Researcher: The target is a DUF4440 domain-containing protein: MQSRRELIAYHSVIEIHQWIEDVFTGKNEYDASLEKLLGSFSESFTMVTIGGQTANFSQVESLFHKNIGRFPDLRIAIDGYEMLLNAPHGVMCRYRETHHNAGEVLTRWSVVMIELDKDKPRWRYLHETKIAE

The starting nanobody is: EVQLLESGGGEVQPGGSLRLSCAASGFTIRSNSVSWYRQAPGKQREWVSTIGTTGELGYAESVKGRFTISRDNAKNTLYLQMSSLRAEDTAVYYCAKIPITYPFDPDENISWGQGTLVTVKP

Folding the sequences together gives this model.
Amino acid sequence: MQSRRELIAYHSVIEIHQWIEDVFTGKNEYDASLEKLLGSFSESFTMVTIGGQTANFSQVESLFHKNIGRFPDLRIAIDGYEMLLNAPHGVMCRYRETHHNAGEVLTRWSVVMIELDKDKPRWRYLHETKIAE
Amino acid sequence: EVQLLESGGGEVQPGGSLRLSCAASGFTIRSNSVSWYRQAPGKQREWVSTIGTTGELGYAESVKGRFTISRDNAKNTLYLQMSSLRAEDTAVYYCAKIPITYPFDPDENISWGQGTLVTVKP
């Protein structure tokens, strides 16, 4: 049932969240992780955050830079991954994203549209919905 | 009231060492993420190092291997041991208490100290 595009999309979800964790925790290679992370987004990327606010790529880039090393205790877990649509322009996936930070836990469903150009994933849209406690 | 008082700044020669201290009151260093930042003249304040509540450590690439962050929970004091100092390390160094927030939320009020000047002679 897995296609090449499904595998690329799944790995993109996993890798981006590892790179976010590297950047936010300030791990050894966070500079390299930041470069890979920023290269994984479309210039037209937009999102709706867990707080219900919109953000474009420029704003997301600024937030990554601003938060370098701020959360050394942060761990991000991904589960519940499901491909919802595999279309010529890209794929749509849903996954659950959990942040553990110094005893605080924040969980969301995330829906992402990923453009696949020559098998390079570029995130086009992300929508986060908070999972209430 | 949260207060952070940096000390230990001064002039040093290139290659020298210096130890900065940050005495905290109004909160417990053991129970919070606390950081060092620095600001050189004409530049934006930049992250240097953080120690998290679980003891996890983070360092900016420019200082990795030369600076060591630590804390003394009994004295409620944060430290930055700086070695192999370079001219580009010249800056006012600030201690900061970082609130626990979700990374994509707007900045919350960070509690800052007054800063201590480190000058590395050319």

Modeller: All structures and binding changes here are computed predictions, with nothing measured.

Researcher: Numbering each chain sequentially, how do you rate the binder swaps N32S and E56R together?

Modeller: Highly beneficial, by prediction, and this becomes the incumbent. In CDR2, Arg56 gives up glutamate's salt bridge to target Arg75 but still rests on Pro72. Position 32 in CDR1 has no stable contact either way. The binder shifts, bringing its Trp47 and Thr50 onto target Arg70. That new seating may explain the gain, though neither swap can be credited alone.

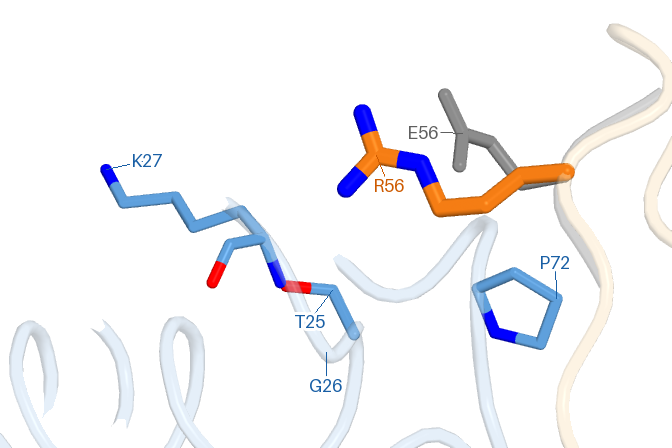
E56R near target Thr25, Gly26, Lys27 and Pro72, with the old binder overlaid on the new pose (old side chain gray, new orange, target blue). Only one of the repeated predictions is pictured each time, with dashes for its possible hydrogen bonds; the description keeps to bonds found in a majority of the models.

Researcher: Is S33G with I100M worth synthesizing for tighter binding?

Modeller: Probably not; predicted binding looks unchanged, so the incumbent stays. Ile100 in CDR3 lies along the target from His99 to Leu106, whereas methionine keeps only Leu106. Position 33 in CDR1 just grazes the target in both forms. Isoleucine's broad contact seems dispensable.

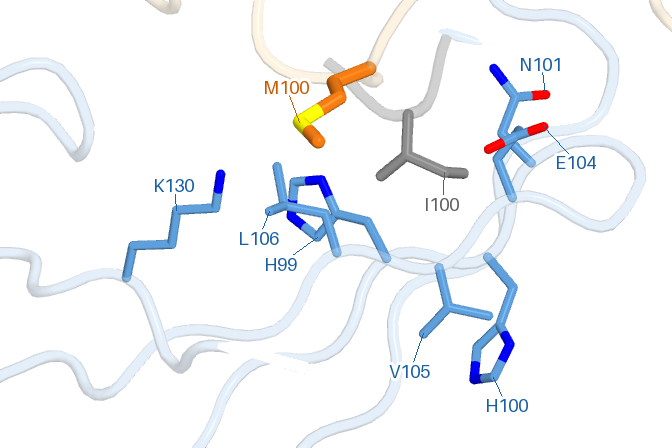
I100M beside target His99, Asn101, Glu104 and Leu106.

Researcher: Does I98L make this a weaker binder?

Modeller: Yes, it is predicted to be far weaker. Ile98 in CDR3 only brushes target Arg70, Phe71 and Glu104, yet leucine leaves no reliable binding pose. Such light contacts don't explain that; perhaps isoleucine's branching near the backbone helps shape the loop.

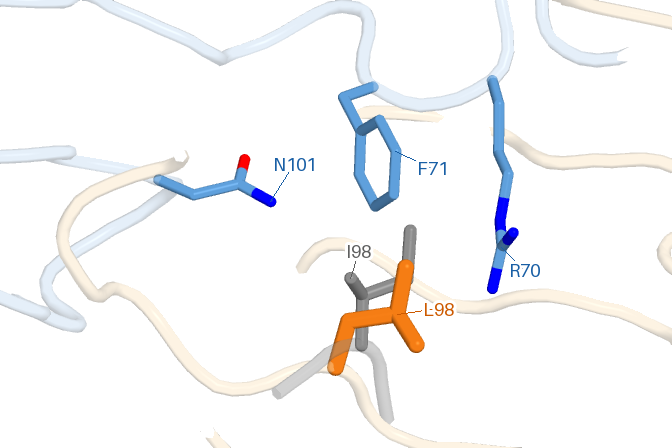
I98L overlaid on the earlier pose, near target Arg70, Phe71 and Asn101.

Researcher: Could T53M with F104H give a tighter hold?

Modeller: No, a much looser one is expected, and the binder cannot be placed with confidence. Thr53 in CDR2 hydrogen-bonds to target Asp73, while Phe104 in CDR3 nestles among target Met47, Thr49, Val60, Leu63 and Phe64. Methionine lacks the hydroxyl, and histidine brings polarity to a greasy patch. Either could be responsible.

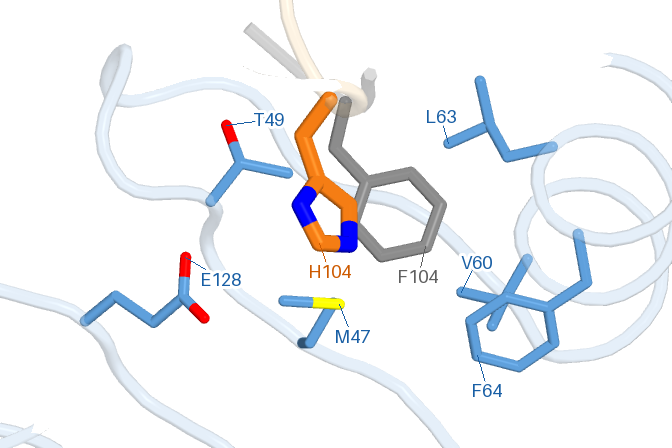
F104H among target Met47, Thr49, Val60, Leu63 and Phe64.

Researcher: Tag Y59F with K97S: better, worse or tie?

Modeller: Worse, as modelled. Position 59 in CDR2 skims target Ile68 with either ring. Lys97 in CDR3 lightly touches target Glu104, a contact serine loses, and binder Ile100 slips off target His99, His100 and Asn101. Removing a positive charge near that glutamate is a plausible cost, though this round doesn't isolate it.

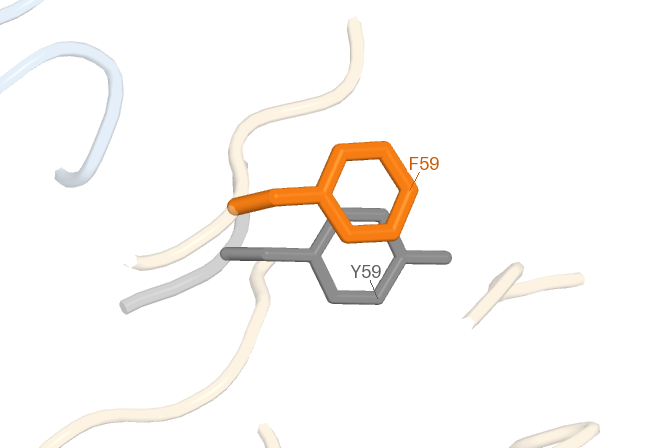
Y59F, with no target residue near enough to draw.

Researcher: How do you rate G52Y with Y102R as a change to binding?

Modeller: Most likely very harmful: the prediction yields no dependable pose. Gly52 in CDR2 sits beside target Pro72 and Asp73, where a ring may not fit. Tyr102 in CDR3 leans on target His99, Arg108 and Glu128, so arginine there would remove the aromatic surface and put two positive charges close together.

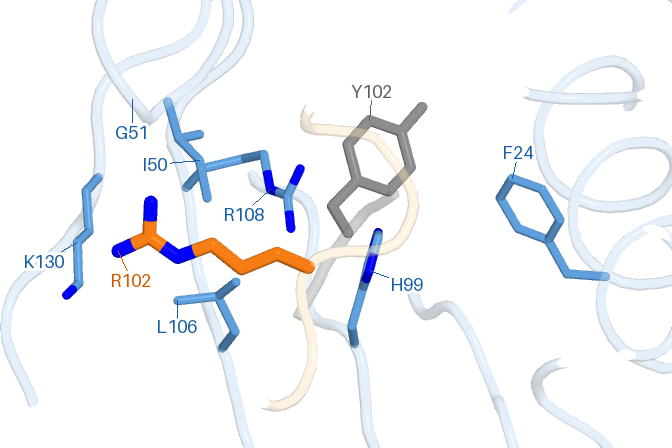
Y102R near target Ile50, His99, Leu106 and Arg108.

Researcher: At the same positions, is G52D with Y102V worth making for higher affinity?

Modeller: No, it is predicted to bind far worse. Binder Asp52 meets target Pro72 but lies near the like-charged Asp73. Valine reaches only target Leu106, abandoning tyrosine's partners. The pose moves, and binder Tyr37, Trp47 and Thr50 all lose contacts with target Arg70. Repulsion and lost packing may both contribute.

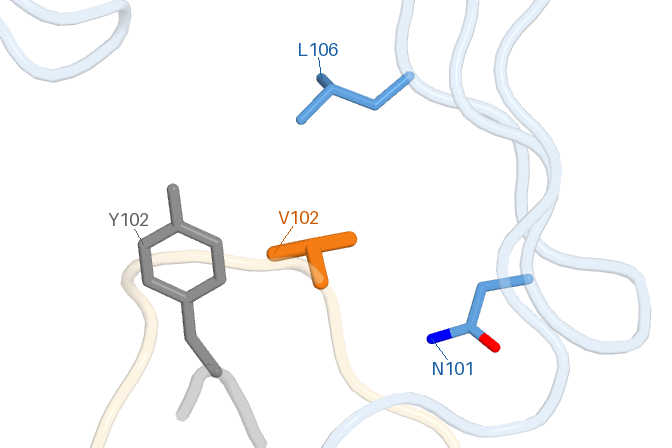
Y102V near target Asn101 and Leu106, with the old binder overlaid on the new pose.

Researcher: Might T50M with I100D tighten the grip?

Modeller: No, the computed grip is far looser, and no convincing complex emerges. Thr50 in CDR2 hydrogen-bonds to the backbone of target Arg70 and touches Pro72; methionine is bulkier and has no hydroxyl to offer. Binder Asp100 would put a negative charge by target Glu104 and the nonpolar Leu106. Both look like poor matches.

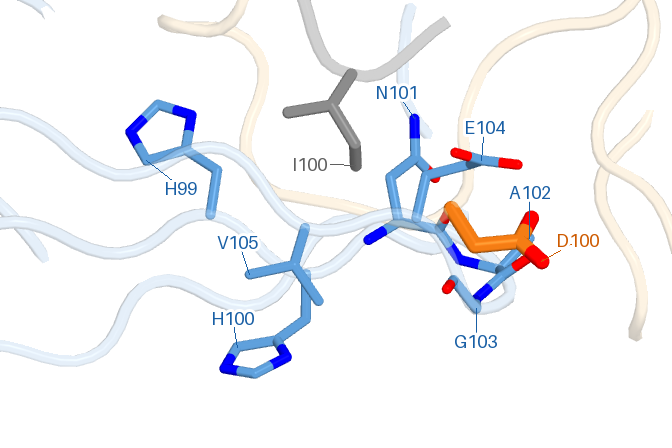
I100D overlaid on the earlier pose, beside the target stretch from His99 to Val105.

Researcher: Is P103I better, worse or a tie?

Modeller: Better, in the prediction, so it joins the incumbent. Isoleucine at this CDR3 position keeps proline's contacts with target Phe24 and Phe71 and adds Leu63. Binder Tyr102 also settles against target Leu106. Isoleucine probably suits this hydrophobic surface, and releasing proline's backbone constraint may help too.

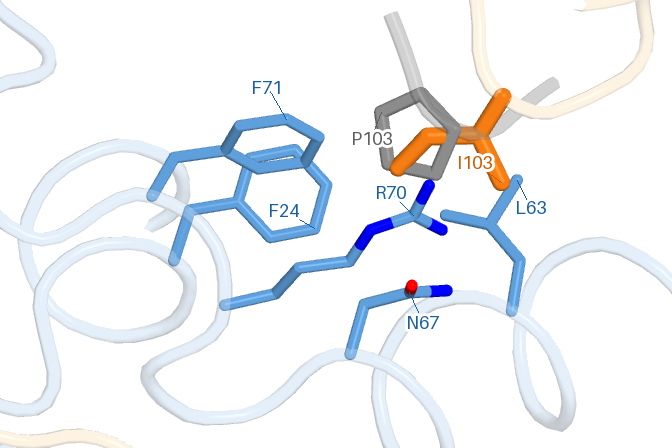
P103I among target Phe24, Leu63 and Phe71.

Researcher: How would you rate P99G?

Modeller: Most likely neutral for predicted binding, so the incumbent stands. Pro99 in CDR3 grazes target Glu104, and glycine grazes Asn101 as well. Binder Thr101 gains target Phe71, Leu74 and a backbone hydrogen bond to His99, while binder Ile100 loses target His99, His100 and Asn101. The exchange appears to balance out.

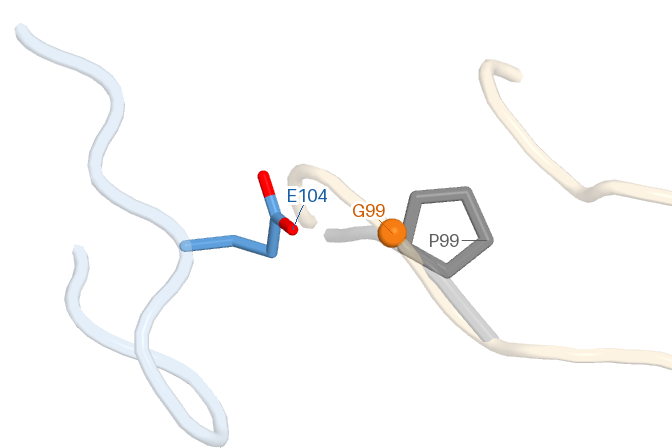
P99G beside target Glu104.

Researcher: Does Y102G with I103A merit synthesis, if I want tighter binding?

Modeller: No, expect it to bind far worse. Binder Tyr102 covers target Ile50, Leu106 and Arg108 and hydrogen-bonds to that arginine, whereas glycine scarcely reaches Leu106. Binder Ala103 keeps target Phe24 but loses Leu63 and Phe71. Trimming both neighbours probably strips too much surface from CDR3.

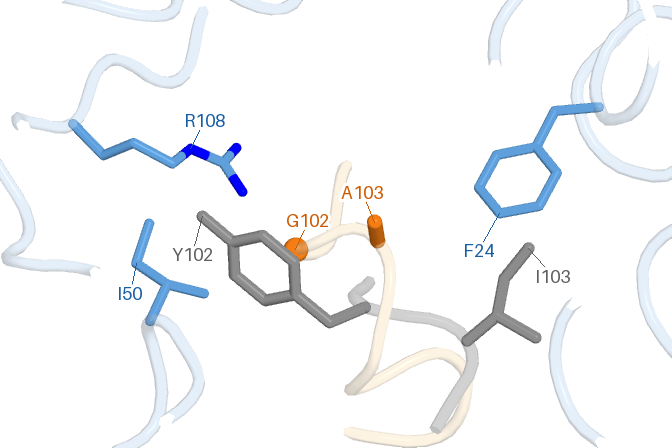
Y102G and I103A near target Phe24, Ile50 and Arg108, with the old binder overlaid on the new pose.

Researcher: Is the binder weaker with T53N and Y59T?

Modeller: No, about equivalent as modelled, and the incumbent remains. Binder Asn53 keeps the backbone hydrogen bond to target Asp73, loses the side-chain one and touches Ala102. Binder Thr54 picks up bonds to that same aspartate, which may compensate. Position 59 loses its faint contact with target Ile68.

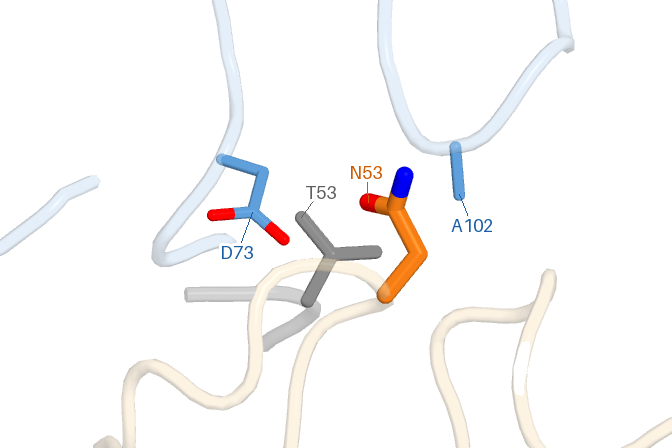
T53N beside target Asp73 and Ala102.

Researcher: Could I100V with I103A strengthen the hold?

Modeller: No, the predicted hold stays similar, and neither swap is kept. Valine still lies against target Glu104 and Leu106, though no longer His99 through Asn101. Alanine loses target Leu63 but this time keeps both Phe24 and Phe71, and binder Thr101 moves onto those rings, perhaps filling in. Since alanine is tolerated here, Y102G looks the likelier cause of the drop when it accompanies I103A.

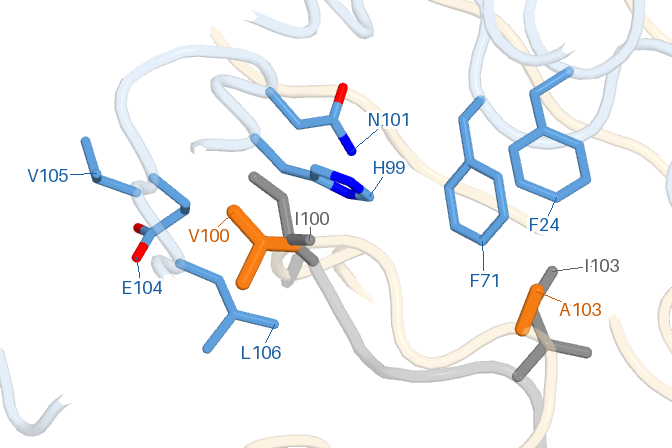
I100V and I103A with target Phe24, Phe71, Glu104 and Leu106.

Researcher: Which tag fits G52R with F104D: better, worse or tie?

Modeller: Worse by a wide margin in the prediction, with no trustworthy pose. Arginine may crowd target Pro72 and Asp73, which binder Gly52 only brushes. Aspartate replaces binder Phe104's ring with a charge against target Thr49, Val60 and Leu63, where shedding its water is likely costly.

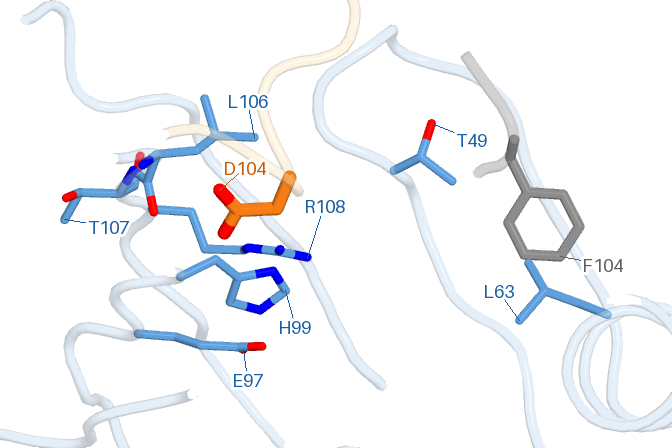
F104D overlaid on the earlier pose, near target Thr49, Leu63 and Arg108.

Researcher: How do you rate L57T with P99G?

Modeller: Beneficial, by computation, and both enter the incumbent. As with P99G alone, binder Gly99 lightly touches target Asn101 and Glu104, and binder Thr101 gains target Phe71 and Leu74 while binder Ile100 gives up some packing. Binder Lys97 also forms a salt bridge with target Glu104. Because P99G alone ties, L57T seems to make the difference, by itself or with the glycine. Position 57 in CDR2 has no lasting target contact in either form, so its effect is presumably indirect.

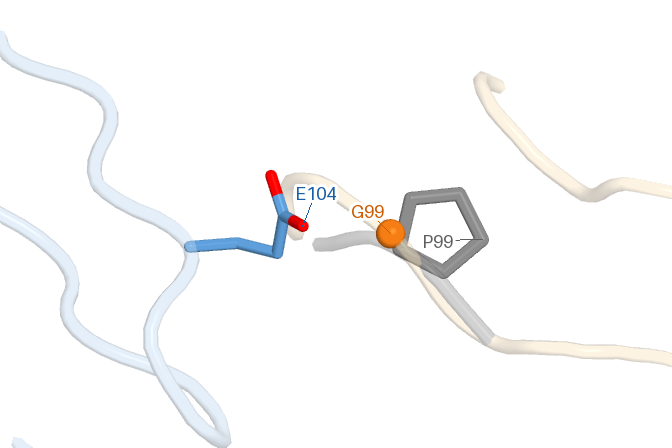
P99G next to target Glu104.

Researcher: Is S31R with D105E worth synthesizing for tighter binding?

Modeller: Probably not; predicted binding looks unchanged, so neither is kept. Glu105 in CDR3 repeats aspartate's hydrogen bonds to target Thr49 and the Gly51 backbone. Position 31 in CDR1 only skims target Ala102 either way. New hydrogen bonds from binder Arg56 and Tyr102 bring no evident net gain.

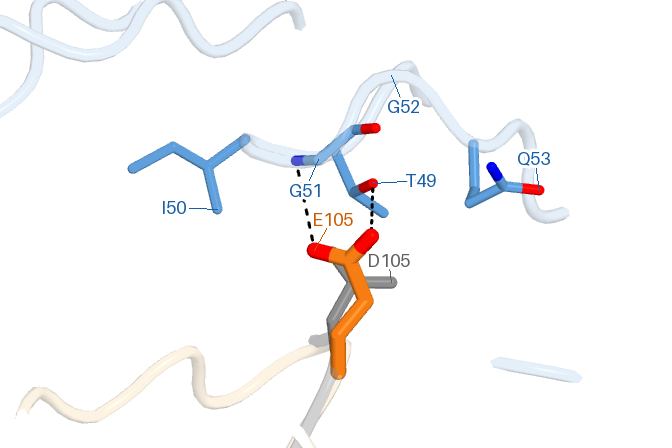
D105E beside target Thr49, Ile50 and Gly51.

Researcher: Which design is best overall?

Modeller: The one carrying N32S, E56R, L57T, P99G and P103I, predicted to bind far better than the start: EVQLLESGGGEVQPGGSLRLSCAASGFTIRSSSVSWYRQAPGKQREWVSTIGTTGRTGYAESVKGRFTISRDNAKNTLYLQMSSLRAEDTAVYYCAKIGITYIFDPDENISWGQGTLVTVKP

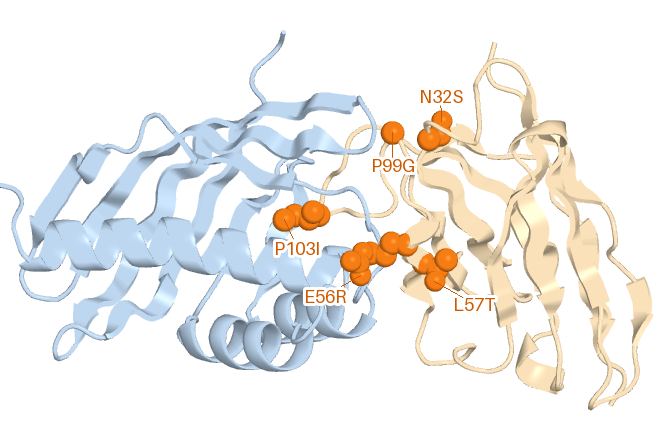
The final complex, with the target pale blue, the binder pale orange and side chains that differ from the start as orange spheres.

Researcher: What does this target want from a binder?

Modeller: The predictions favor a largely hydrophobic CDR3: Tyr102 against target Ile50 and Leu106, Ile103 against target Phe24 and Phe71, and Phe104 against target Met47, Val60 and Phe64. Binder position 98 prefers isoleucine, while 100 accepts several nonpolar side chains.

Polar contacts surround that core. Binder Tyr37, Thr50 and Asp107 hold target Arg70, binder Thr53 bonds to target Asp73, and binder Lys97 pairs with target Glu104. Either acidic residue serves at binder position 105.

The predictions argue against enlarging binder Gly52, replacing its Tyr102, or putting a negative charge at 100 or a polar group at 104, although those warnings all come from paired swaps.